# Questions for a Phage Tail Collar Binder

The target is a phage tail collar domain-containing protein from Burkholderiaceae, and the binder is a small three-helix protein.

Target sequence: MAILALSNRAGMPIGVPVPFIGTPDKIPSNFVVAMGQTVLRSDYPTITSFALGSGVVVDDAAWLGSTVHRTKFSRGDGAATIRLPDLRGEAIYGADLGRGVRGAAIGDWLAGDMLPHIHVASTGAAGGHAHTGSTDSQGIHDHGGETGAAGAWNPAPDGFSRLLKPPYVGSITGGDTTNSGSEQAVGSGDSADILPAPDHKHAIPAAGSHFHNFNTSAAPDHDHTVTINSAGGTETRQRGTGYVFIMRVM

Starting binder: LSKRSKRMIKKGKRVIKKVKKNPSKKMNRKLFKIMKILIRLANKEKDPALNMRLNMTSDMVQAEYMKHQ

Predicted structure:
């Protein structure tokens, strides 16, 4: 039975999807488009035998119920029909067969996929700003105490304190030999003659070093807007051309 | 061909409705006959829109037929 189905009578083997550059009405009479249609087993015993023995046939409920199976044969109604794979809009690639490149079973449909990637994004420079602040009121103080002493007057290195301008006239009475006498001013001139006092100044001491603490207001939290534009077209696809996939059925 | 395709689509839909109302062994045989005609017409139909409608209708007829197995 399978020998007649696999007989190489000439031309393309049964069940091989073949790219055809032509409209469906130009397909050779022993081929059909693979578009997920049912065909009668009685009309096409050769493709029926191939499909049922292919190892990649599923029940029609499974075929209709999951996209993964749409590119396989189905058993149709189980008795009178089979279903052909739906290859419209599909790319055919080599099955993995345990190589580890693409871990799908033979005839499984795989959705398009994209390698992992990132987008690099940055914000522009933003947020030049200033803080304002003030110190606590400081600075009212006095220096306390007194200036350094100044203005001690000793005009006479001879041991006599004299305010009167020389020459001195008058007598000093013999005074106290026991150091308890009184002394009279003795001047030669008018008693209103008093030596002028020299100019003097009082120094004000330096104040100590000090500092002021201050705080600024807290800055508010803020965000940056990042806009990443959408890129890409309708689908991720390889550049190519669309031929019709056909299968020999007899 | 296109006339027959449109007529058979209409008939297939009508027979489904009749079988749902009054299932019988006779009506199930009618479903099977219509299913075969729709499948064969779809294989011959060159207009893509009618081809799609024929295939959709034959799938509906097959589904109804299988309910009565």
């Amino acid at each position: 039975m399978a020998i007649l189905a696999l007989s190489n009578r000439a031309g393309m083997p049964i069940g091989v999807p073949v790219p055809f550059i032509g409209t469906p009405d130009k397909i050779p009479s022993n081929f059909v488009v693979a578009m997920g249609q049912t065909v009668l087993r009685s009309d096409y015993p050769t493709i029926t035998s191939f499909a049922l023995g292919s190892g990649v046939v599923v029940d029609d409920a499974a075929w209709l119920g999951s996209t993964v199976h749409r590119t396989k044969f189905s058993r149709g109604d189980g008795a009178a029909t089979i279903r052909l794979p739906d290859l419209r809009g599909e790319a055919i690639y080599g099955a993995d067969l345990g190589r580890g490149v693409r871990g799908a079973a033979i005839g499984d449909w795989l959705a398009g996929d994209m390698l992992p990637h990132i987008h690099v994004a940055s914000t522009g420079a933003a947020g030049g700003h200033a803080h304002t602040g003030s110190t606590d009121s400081q600075g009212i103080h006095d220096h306390g105490g007194e200036t350094g002493a100044a203005g001690a007057w000793n005009p006479a290195p001879d041991g006599f304190s004299r305010l009167l301008k020389p020459p001195y006239v008058g007598s000093i009475t013999g005074g106290d030999t026991t150091n308890s006498g009184s002394e009279q001013a003795v001047g030669s001139g008018d008693s209103a003659d008093i030596l002028p006092a020299p100019d003097h100044k009082h120094a004000i001491p330096a104040a100590g070093s000090h500092f002021h603490n201050f705080n600024t207001s807290a800055a508010p939290d803020h965000d940056h807007t990042v806009t990443i534009n959408s890129a890409g077209g309708t689908e991720t696809r390889q550049r190519g051309t669309g031929y019709v996939f056909i299968m020999r059925v007899m | 061909l296109s006339k027959r395709s449109k007529r058979m689509i209409k008939k297939g839909k009508r027979v489904i409705k009749k079988v749902k109302k009054n299932p019988s062994k006779k009506m199930n045989r009618k479903l099977f006959k219509i299913m075969k005609i729709l499948i064969r017409l779809a294989n011959k139909e060159k207009d893509p829109a009618l081809n799609m409608r024929l295939n959709m209708t034959s799938d509906m007829v097959q589904a109804e037929y299988m309910k009565h197995q």

Every structure and every outcome below is computed by a prediction model; none is measured.

## 1. Asp59Gln with Gln62Arg

Two positions on the binder's helix 3 change together: an acid becomes a neutral amide, and an amide becomes a base. How does the pair compare with the incumbent, here the starting design?

Prediction: the pair underperforms in silico, by a plain margin, and the incumbent stays. Before the swaps, Asp59 forms a salt bridge with the target's Arg83, while Gln62 packs against Asp77 and hydrogen-bonds to Thr81. Afterwards the model finds no docking it trusts, so no new contacts can be read. Gln59 has no charge to offer Arg83, a likely cost, but the two swaps can't be separated here.

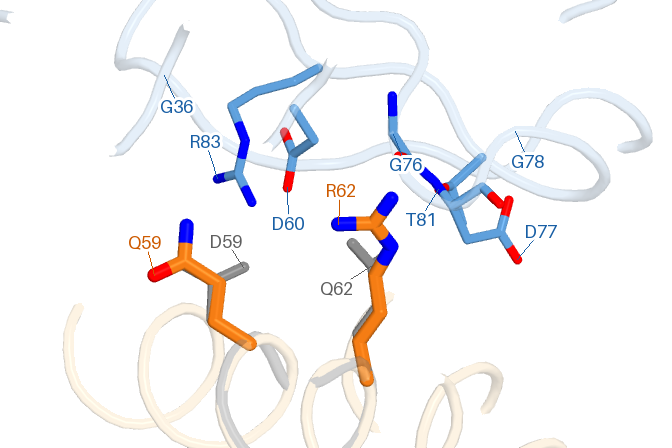
Asp59Gln and Gln62Arg laid onto the earlier pose, old side chains gray and new ones orange, near the target's Asp77, Thr81 and Arg83 in blue. Only one of the repeated predictions is pictured each time, with dashes for its possible hydrogen bonds; the discussion ignores those that don't recur across predictions.

## 2. Arg40Lys with Asp59Met

Helix 2 trades one base for another, and helix 3 trades an acid for a thioether. What happens?

Prediction: this variant is expected to be strongly deleterious, so the incumbent is unchanged. Arg40 packs on the target's Leu40 and pairs with its Asp43; Asp59 pairs with Arg83. Neither new residue has a reliable placement. Lys keeps its positive charge and Met keeps none, so the loss at 59 is the easier one to explain, though the pair alone doesn't prove it.

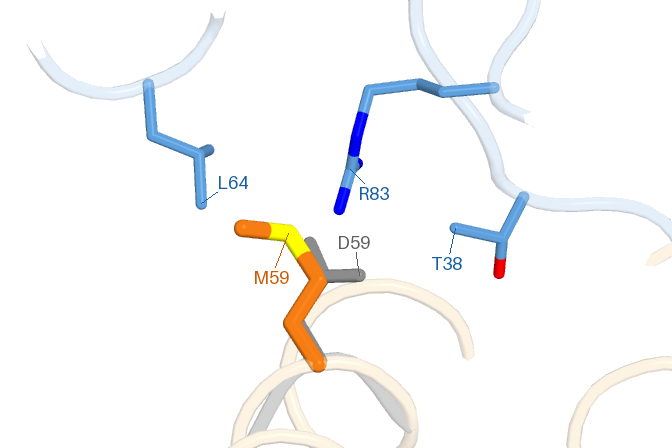
Asp59Met laid onto the earlier pose, with the target's Thr38, Leu64 and Arg83.

## 3. Asp59Ile with Tyr65His

Position 59 now receives a branched hydrocarbon, and Tyr65, also on helix 3, becomes His. Better or worse?

Prediction: the modelled interaction gets much weaker, and neither swap is kept. The salt bridge from Asp59 to the target's Arg83 has no counterpart in Ile, which is uncharged. Tyr65 makes only slight contact with Asp77 beforehand, so its share in the loss is unclear. The predicted complex is too uncertain to show where either new side chain goes.

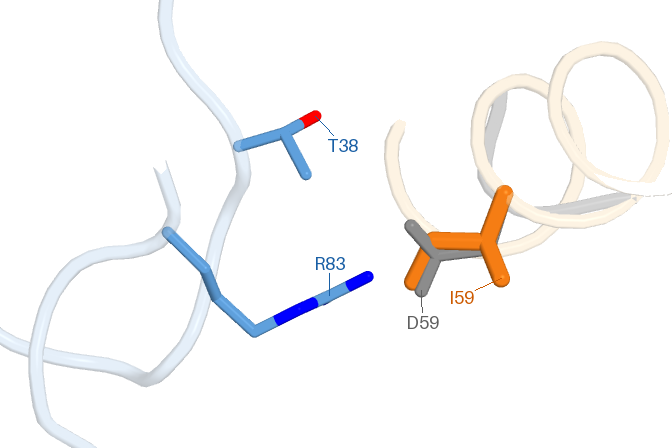
Asp59Ile laid onto the earlier pose, with the target's Thr38 and Arg83.

## 4. Ser58Phe

Can a small polar residue on helix 3 give way to a large aromatic one?

Prediction: the swap is predicted to be very harmful, and Ser58 remains in the incumbent. Ser58 only grazes the target's Thr38, so little direct contact is at stake. The likelier problem is bulk, since Phe is far larger than Ser and may not fit the space. With no dependable pose for the variant, that stays an inference.

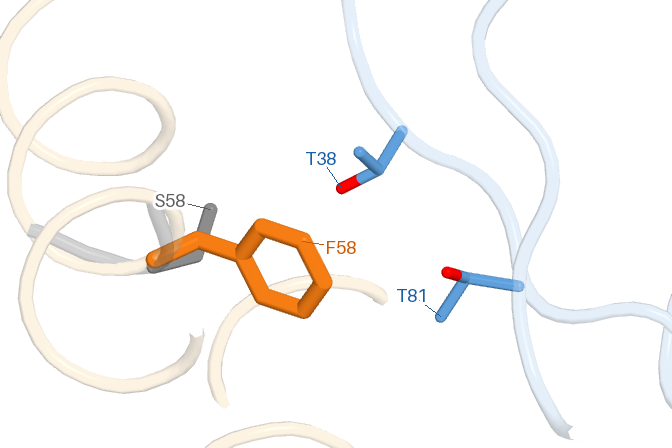
Ser58Phe laid onto the earlier pose, with the target's Thr38 and Thr81.

## 5. Met35Glu with Ile39Arg

Two hydrophobic residues on helix 2 both become charged, one negative and one positive. Does the interface tolerate it?

Prediction: the variant falls far behind the incumbent in silico and is dropped. Ile39 packs against the target's Thr38, Val39 and Leu40, while Met35 lightly meets Asp77 and Thr81. The model can't settle on a bound arrangement once both have changed. Charge is a poor match for a greasy neighbor such as Val39 or Leu40, which may explain part of the loss; the split between the two swaps is unknown.

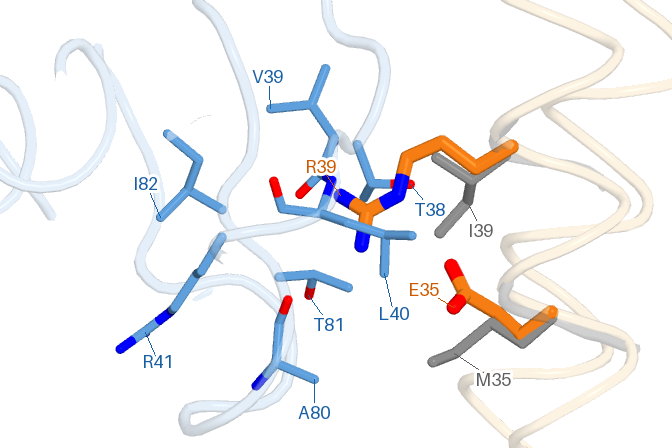
Met35Glu and Ile39Arg laid onto the earlier pose, with target residues including Thr38, Val39, Leu40 and Thr81.

## 6. Ile39Gln with Met66Asn

This time the new residues are polar but uncharged, one on helix 2 and one on helix 3. Is that gentler?

Prediction: no, the pair is computed to be severely harmful, and the incumbent holds. Ile39 gives up its packing on Thr38, Val39 and Leu40 of the target, and Met66 its packing on Asp77, with no trustworthy contacts in return. Replacing hydrophobic surface with polar amides plausibly weakens the packing, but the blame can't be divided.

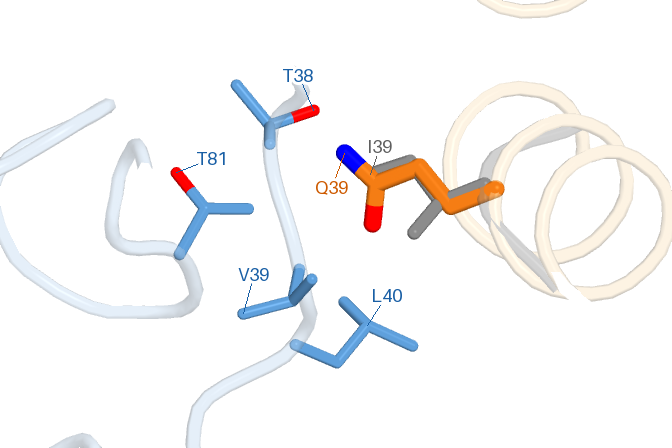
Ile39Gln laid onto the earlier pose, with the target's Thr38, Val39, Leu40 and Thr81.

## 7. Asp59Met

Met at position 59 returns, now with Arg40 left alone. What does the swap do by itself?

Prediction: it is strongly deleterious in the model even alone, so Asp59 stays. This isolates the effect: losing Asp59 to Met is enough to undo the confident complex. The simplest reading is that Met can't replace the acid's salt bridge with the target's Arg83. What Arg40Lys does alone remains open.

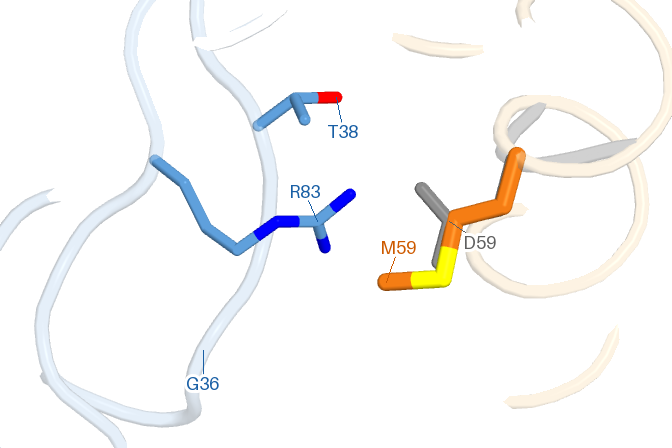
Asp59Met laid onto the earlier pose, with the target's Gly36, Thr38 and Arg83.

## 8. Lys36Phe

On helix 2, a long, flexible base becomes a flat aromatic. Does this help?

Prediction: the modelled interaction weakens greatly, and Lys36 is retained. Lys36 packs on the target's Leu40, a contact that might seem to welcome Phe. Yet the variant has no convincing pose. Phe differs from Lys in both charge and shape, and the contacts don't show which matters.

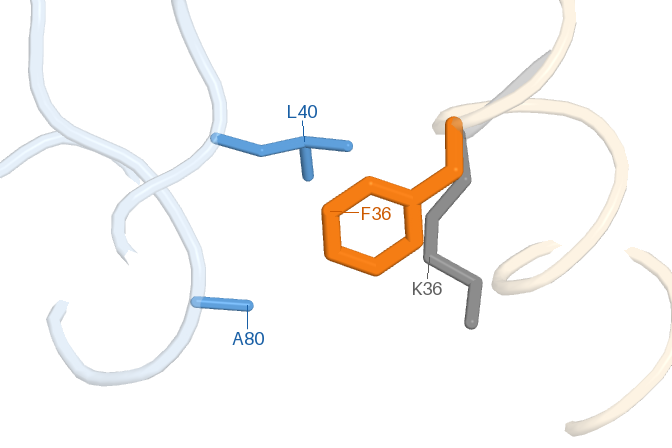
Lys36Phe laid onto the earlier pose, with the target's Leu40 and Ala80.

## 9. Asn43Gln

Near the end of helix 2, one amide replaces another, longer by a single carbon. Can so small a swap matter?

Prediction: it is predicted to be highly beneficial, and Gln43 joins the incumbent. Asn43 hydrogen-bonds to the target's Tyr44. Gln43 loses that bond but lightly touches Val32, Gln37, Thr38, Val39 and Tyr44. Its extra length may let it meet more of the surface, though such faint contacts hardly account for so large a gain.

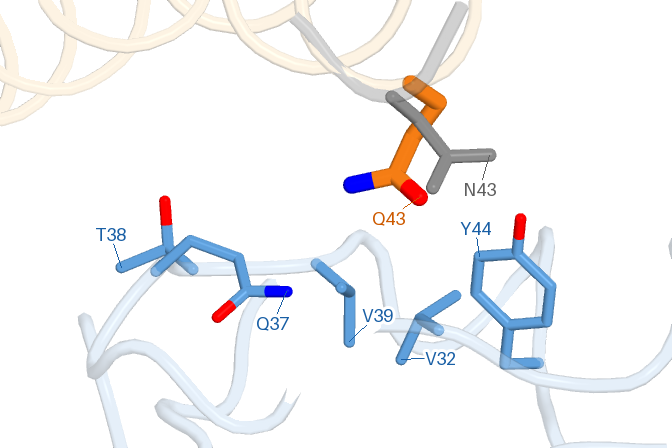
Asn43Gln, with the target's Val32, Gln37, Thr38, Val39 and Tyr44.

## 10. Gln43Asn with Met66His

Position 43 goes back to the shorter amide, while Met66 on helix 3 becomes His. Where does that leave the design?

Prediction: far below the incumbent in silico, so Gln43 and Met66 both stay. Gln43's light contacts around Tyr44 and Met66's packing on the target's Asp77 are no longer reliably modelled. The shorter Asn plausibly gives up reach, but His66 changes at the same time and may share the cost.

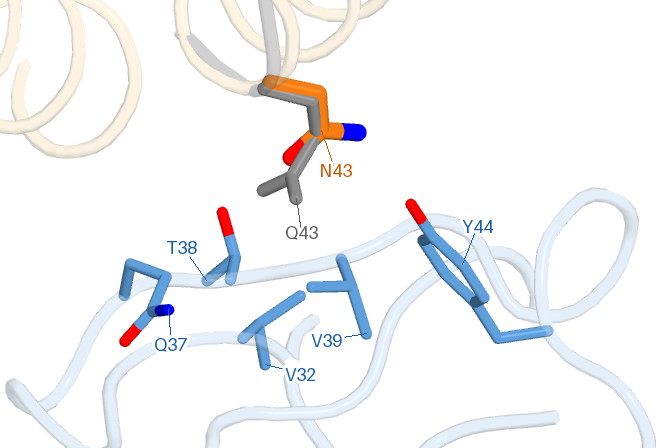
Gln43Asn laid onto the earlier pose, with the target's Val32, Gln37, Thr38, Val39 and Tyr44.

## 11. Tyr65Trp

On helix 3, one aromatic replaces another, larger one. Is more ring better?

Prediction: in this background the swap is expected to be very harmful, and Tyr65 stays. Tyr65 only brushes the target's Asp77, and the variant yields no firm contacts to compare. Trp is bulkier, but nothing in the contacts explains the size of the drop.

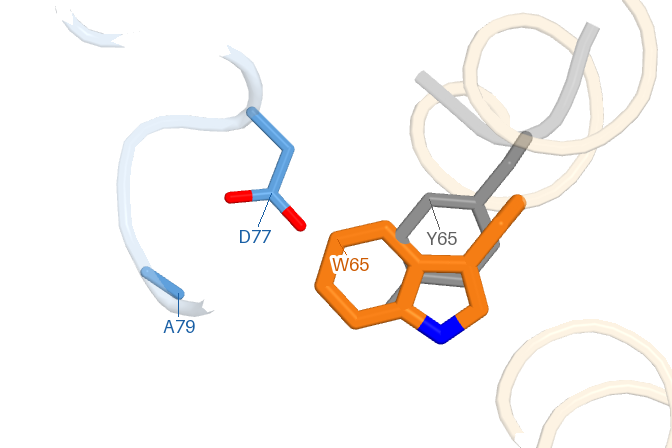
Tyr65Trp, with the target's Asp77 and Ala79.

## 12. Met35Arg with Lys36Met

Neighbors on helix 2 change character: the hydrophobic one becomes basic, and the basic one hydrophobic. Does the exchange work?

Prediction: the pair is strongly deleterious in the model, and neither swap advances. Met35 had slight contact with the target's Asp77 and Thr81, and Lys36 packed on Leu40; neither replacement is placed with confidence. Like Phe before it, Met36 lacks Lys's charge, but no charged partner is seen for Lys36, so the cause stays uncertain.

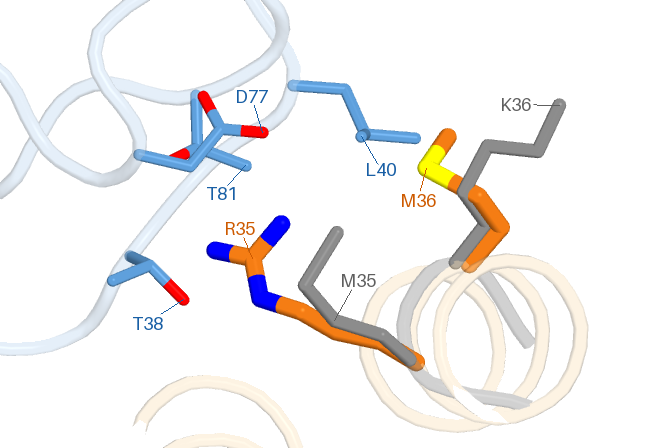
Met35Arg and Lys36Met laid onto the earlier pose, with the target's Thr38, Leu40, Asp77 and Thr81.

## 13. Phe32His with Val61Ala

Helix 2 exchanges a greasy aromatic for a polar one, while Val61 on helix 3 is trimmed to Ala. What is the verdict?

Prediction: the variant outperforms the incumbent in silico, and both swaps are carried forward. Phe32 packs on the target's Ala80; His32 instead hydrogen-bonds to Asp77. A polar ring suits an acidic neighbor, which may be the source of the gain. Position 61 has no steady target contact before or after, but its contribution isn't isolated.

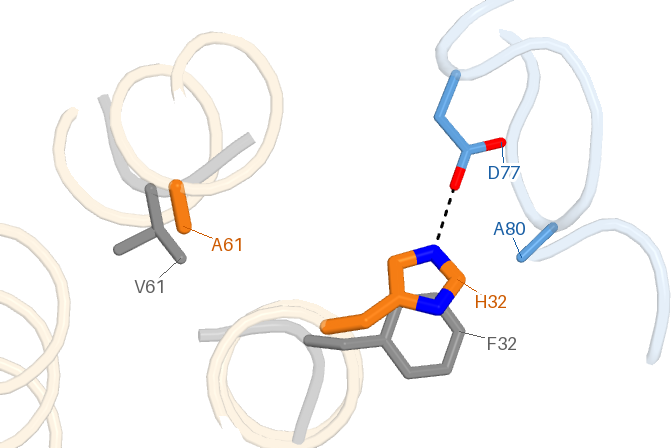
Phe32His and Val61Ala, with the target's Asp77 and Ala80.

## 14. Asn51Val with Tyr65Trp

Trp65 is back, now in the updated background and alongside a polar-to-hydrophobic swap at position 51, also on helix 3. Same result as before?

Prediction: this time the pair is predicted to be helpful, and both swaps enter the incumbent. The contacts barely change: position 51 still skims the target's Met35, and position 65 still packs on Asp77. They don't explain the gain. Trp65 evidently depends on its surroundings, but whether Val51 or the earlier swaps make it acceptable is unresolved.

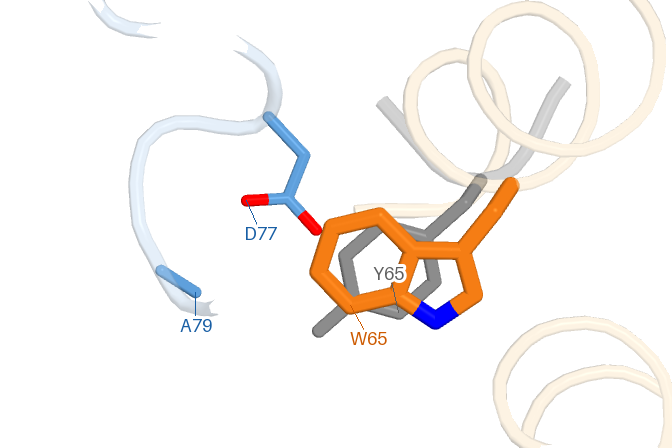
Tyr65Trp, with the target's Asp77 and Ala79.

## 15. Gln43Asp

What if the amide at position 43 becomes a shorter, negatively charged acid?

Prediction: the modelled interaction becomes much weaker, and Gln43 is kept. Its light contacts with Val32, Gln37, Thr38, Val39 and Tyr44 of the target give way to an unresolved pose. Asp is both shorter and charged, and either difference could hurt.

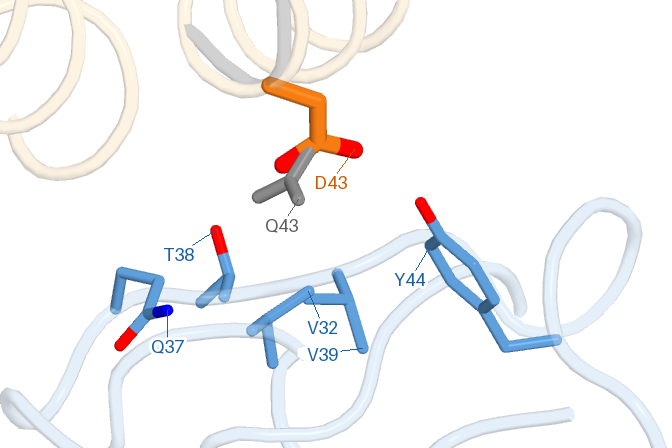
Gln43Asp laid onto the earlier pose, with the target's Val32, Gln37, Thr38, Val39 and Tyr44.

## 16. Gln43Ile with Met52Lys

Now position 43 turns hydrophobic, and Met52 on helix 3 becomes basic. Does grease do better here?

Prediction: the pair is computed to be very harmful and goes no further. Ile43 lacks the amide that Gln43 presents near the target's Tyr44, a plausible loss. Met52 has no steady target contact, yet its swap could still contribute, and the variant's uncertain pose doesn't settle the matter.

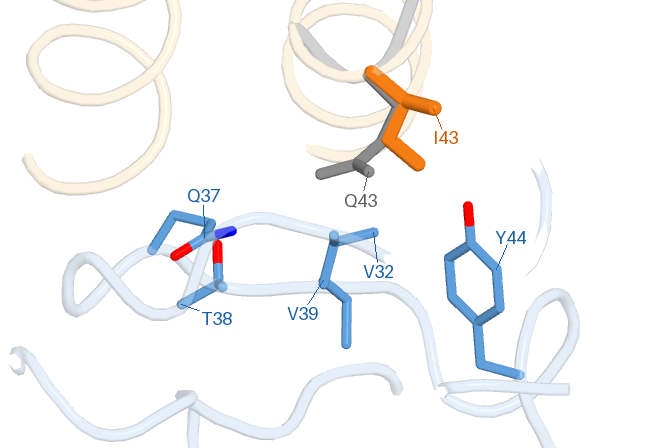
Gln43Ile laid onto the earlier pose, with the target's Val32, Gln37, Thr38, Val39 and Tyr44.

## 17. His32Thr

Both residues are polar, but Thr is smaller and has no ring. Can it stand in for His on helix 2?

Prediction: it underperforms by a wide margin in silico, so His32 stays. His32's hydrogen bond to the target's Asp77 is not recovered in any pose the model trusts. Thr can form hydrogen bonds too, so its smaller size is the likelier handicap.

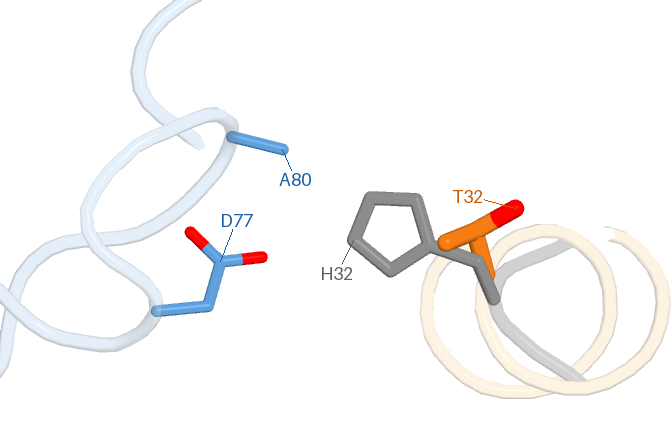
His32Thr laid onto the earlier pose, with the target's Asp77 and Ala80.

## 18. Met66Arg

Helix 3 swaps a hydrophobic residue for a positive one, with the target's acidic Asp77 nearby. Does opposite charge pay off?

Prediction: the swap is predicted to be plainly harmful, and Met66 remains. Met66 packs on Asp77, whereas Arg66 only skims the target's Ala61. Gln43 gains packing on Tyr44, but Gln62 loses its packing on Gly76 and its hydrogen bond to Thr81. Arg's greater length and charge may disturb this neighborhood, costing more than they return.

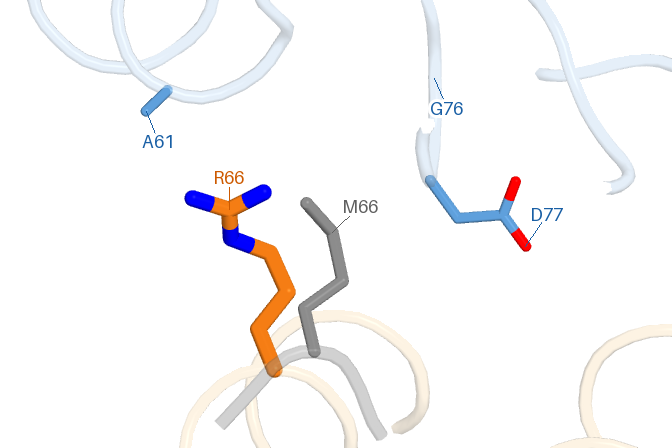
Met66Arg, with the target's Ala61, Gly76 and Asp77.

## The design that stands

The final incumbent carries Phe32His, Asn43Gln, Asn51Val, Val61Ala and Tyr65Trp, and is predicted to be far better than the start.

Final binder: LSKRSKRMIKKGKRVIKKVKKNPSKKMNRKLHKIMKILIRLAQKEKDPALVMRLNMTSDMAQAEWMKHQ

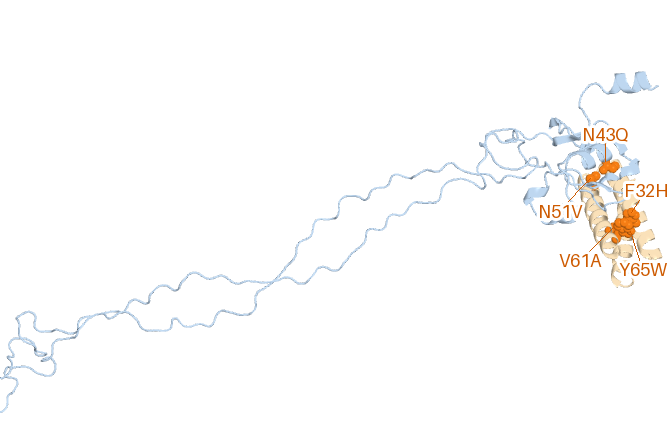
The whole final complex, target pale blue and binder pale orange, with the side chains that differ from the start as orange spheres.

## What this target wants from a binder

The predictions favor an acid at position 59, facing the target's Arg83: Met fails there alone, and Gln and Ile fail in pairs. Arg40, which pairs with Asp43, looks valuable, but its only swap came with the harmful Asp59Met.

Along the target's Thr38, Val39 and Leu40, the modelled contacts favor hydrophobic Ile39; Arg and Gln both fail there, though always with a partner swap. Lys36 is best kept, since Phe fails alone and Met fails in a pair. Position 43 favors Gln, long and neutral yet polar, over Asn, Asp or Ile.

Around Asp77, His32 is favored over Thr, and Met66 over Arg, with Asn and His also failing there in pairs. Gln62 reaches Asp60, Gly76, Asp77 and Thr81 in the final model, and its only swap, to Arg, came in a losing pair. Trp65 suits the final background but not an earlier one, so it should be retested whenever its surroundings change.

What to avoid, on these predictions, is removing the acid at 59, putting polar or charged residues at 39, and adding bulk at Ser58.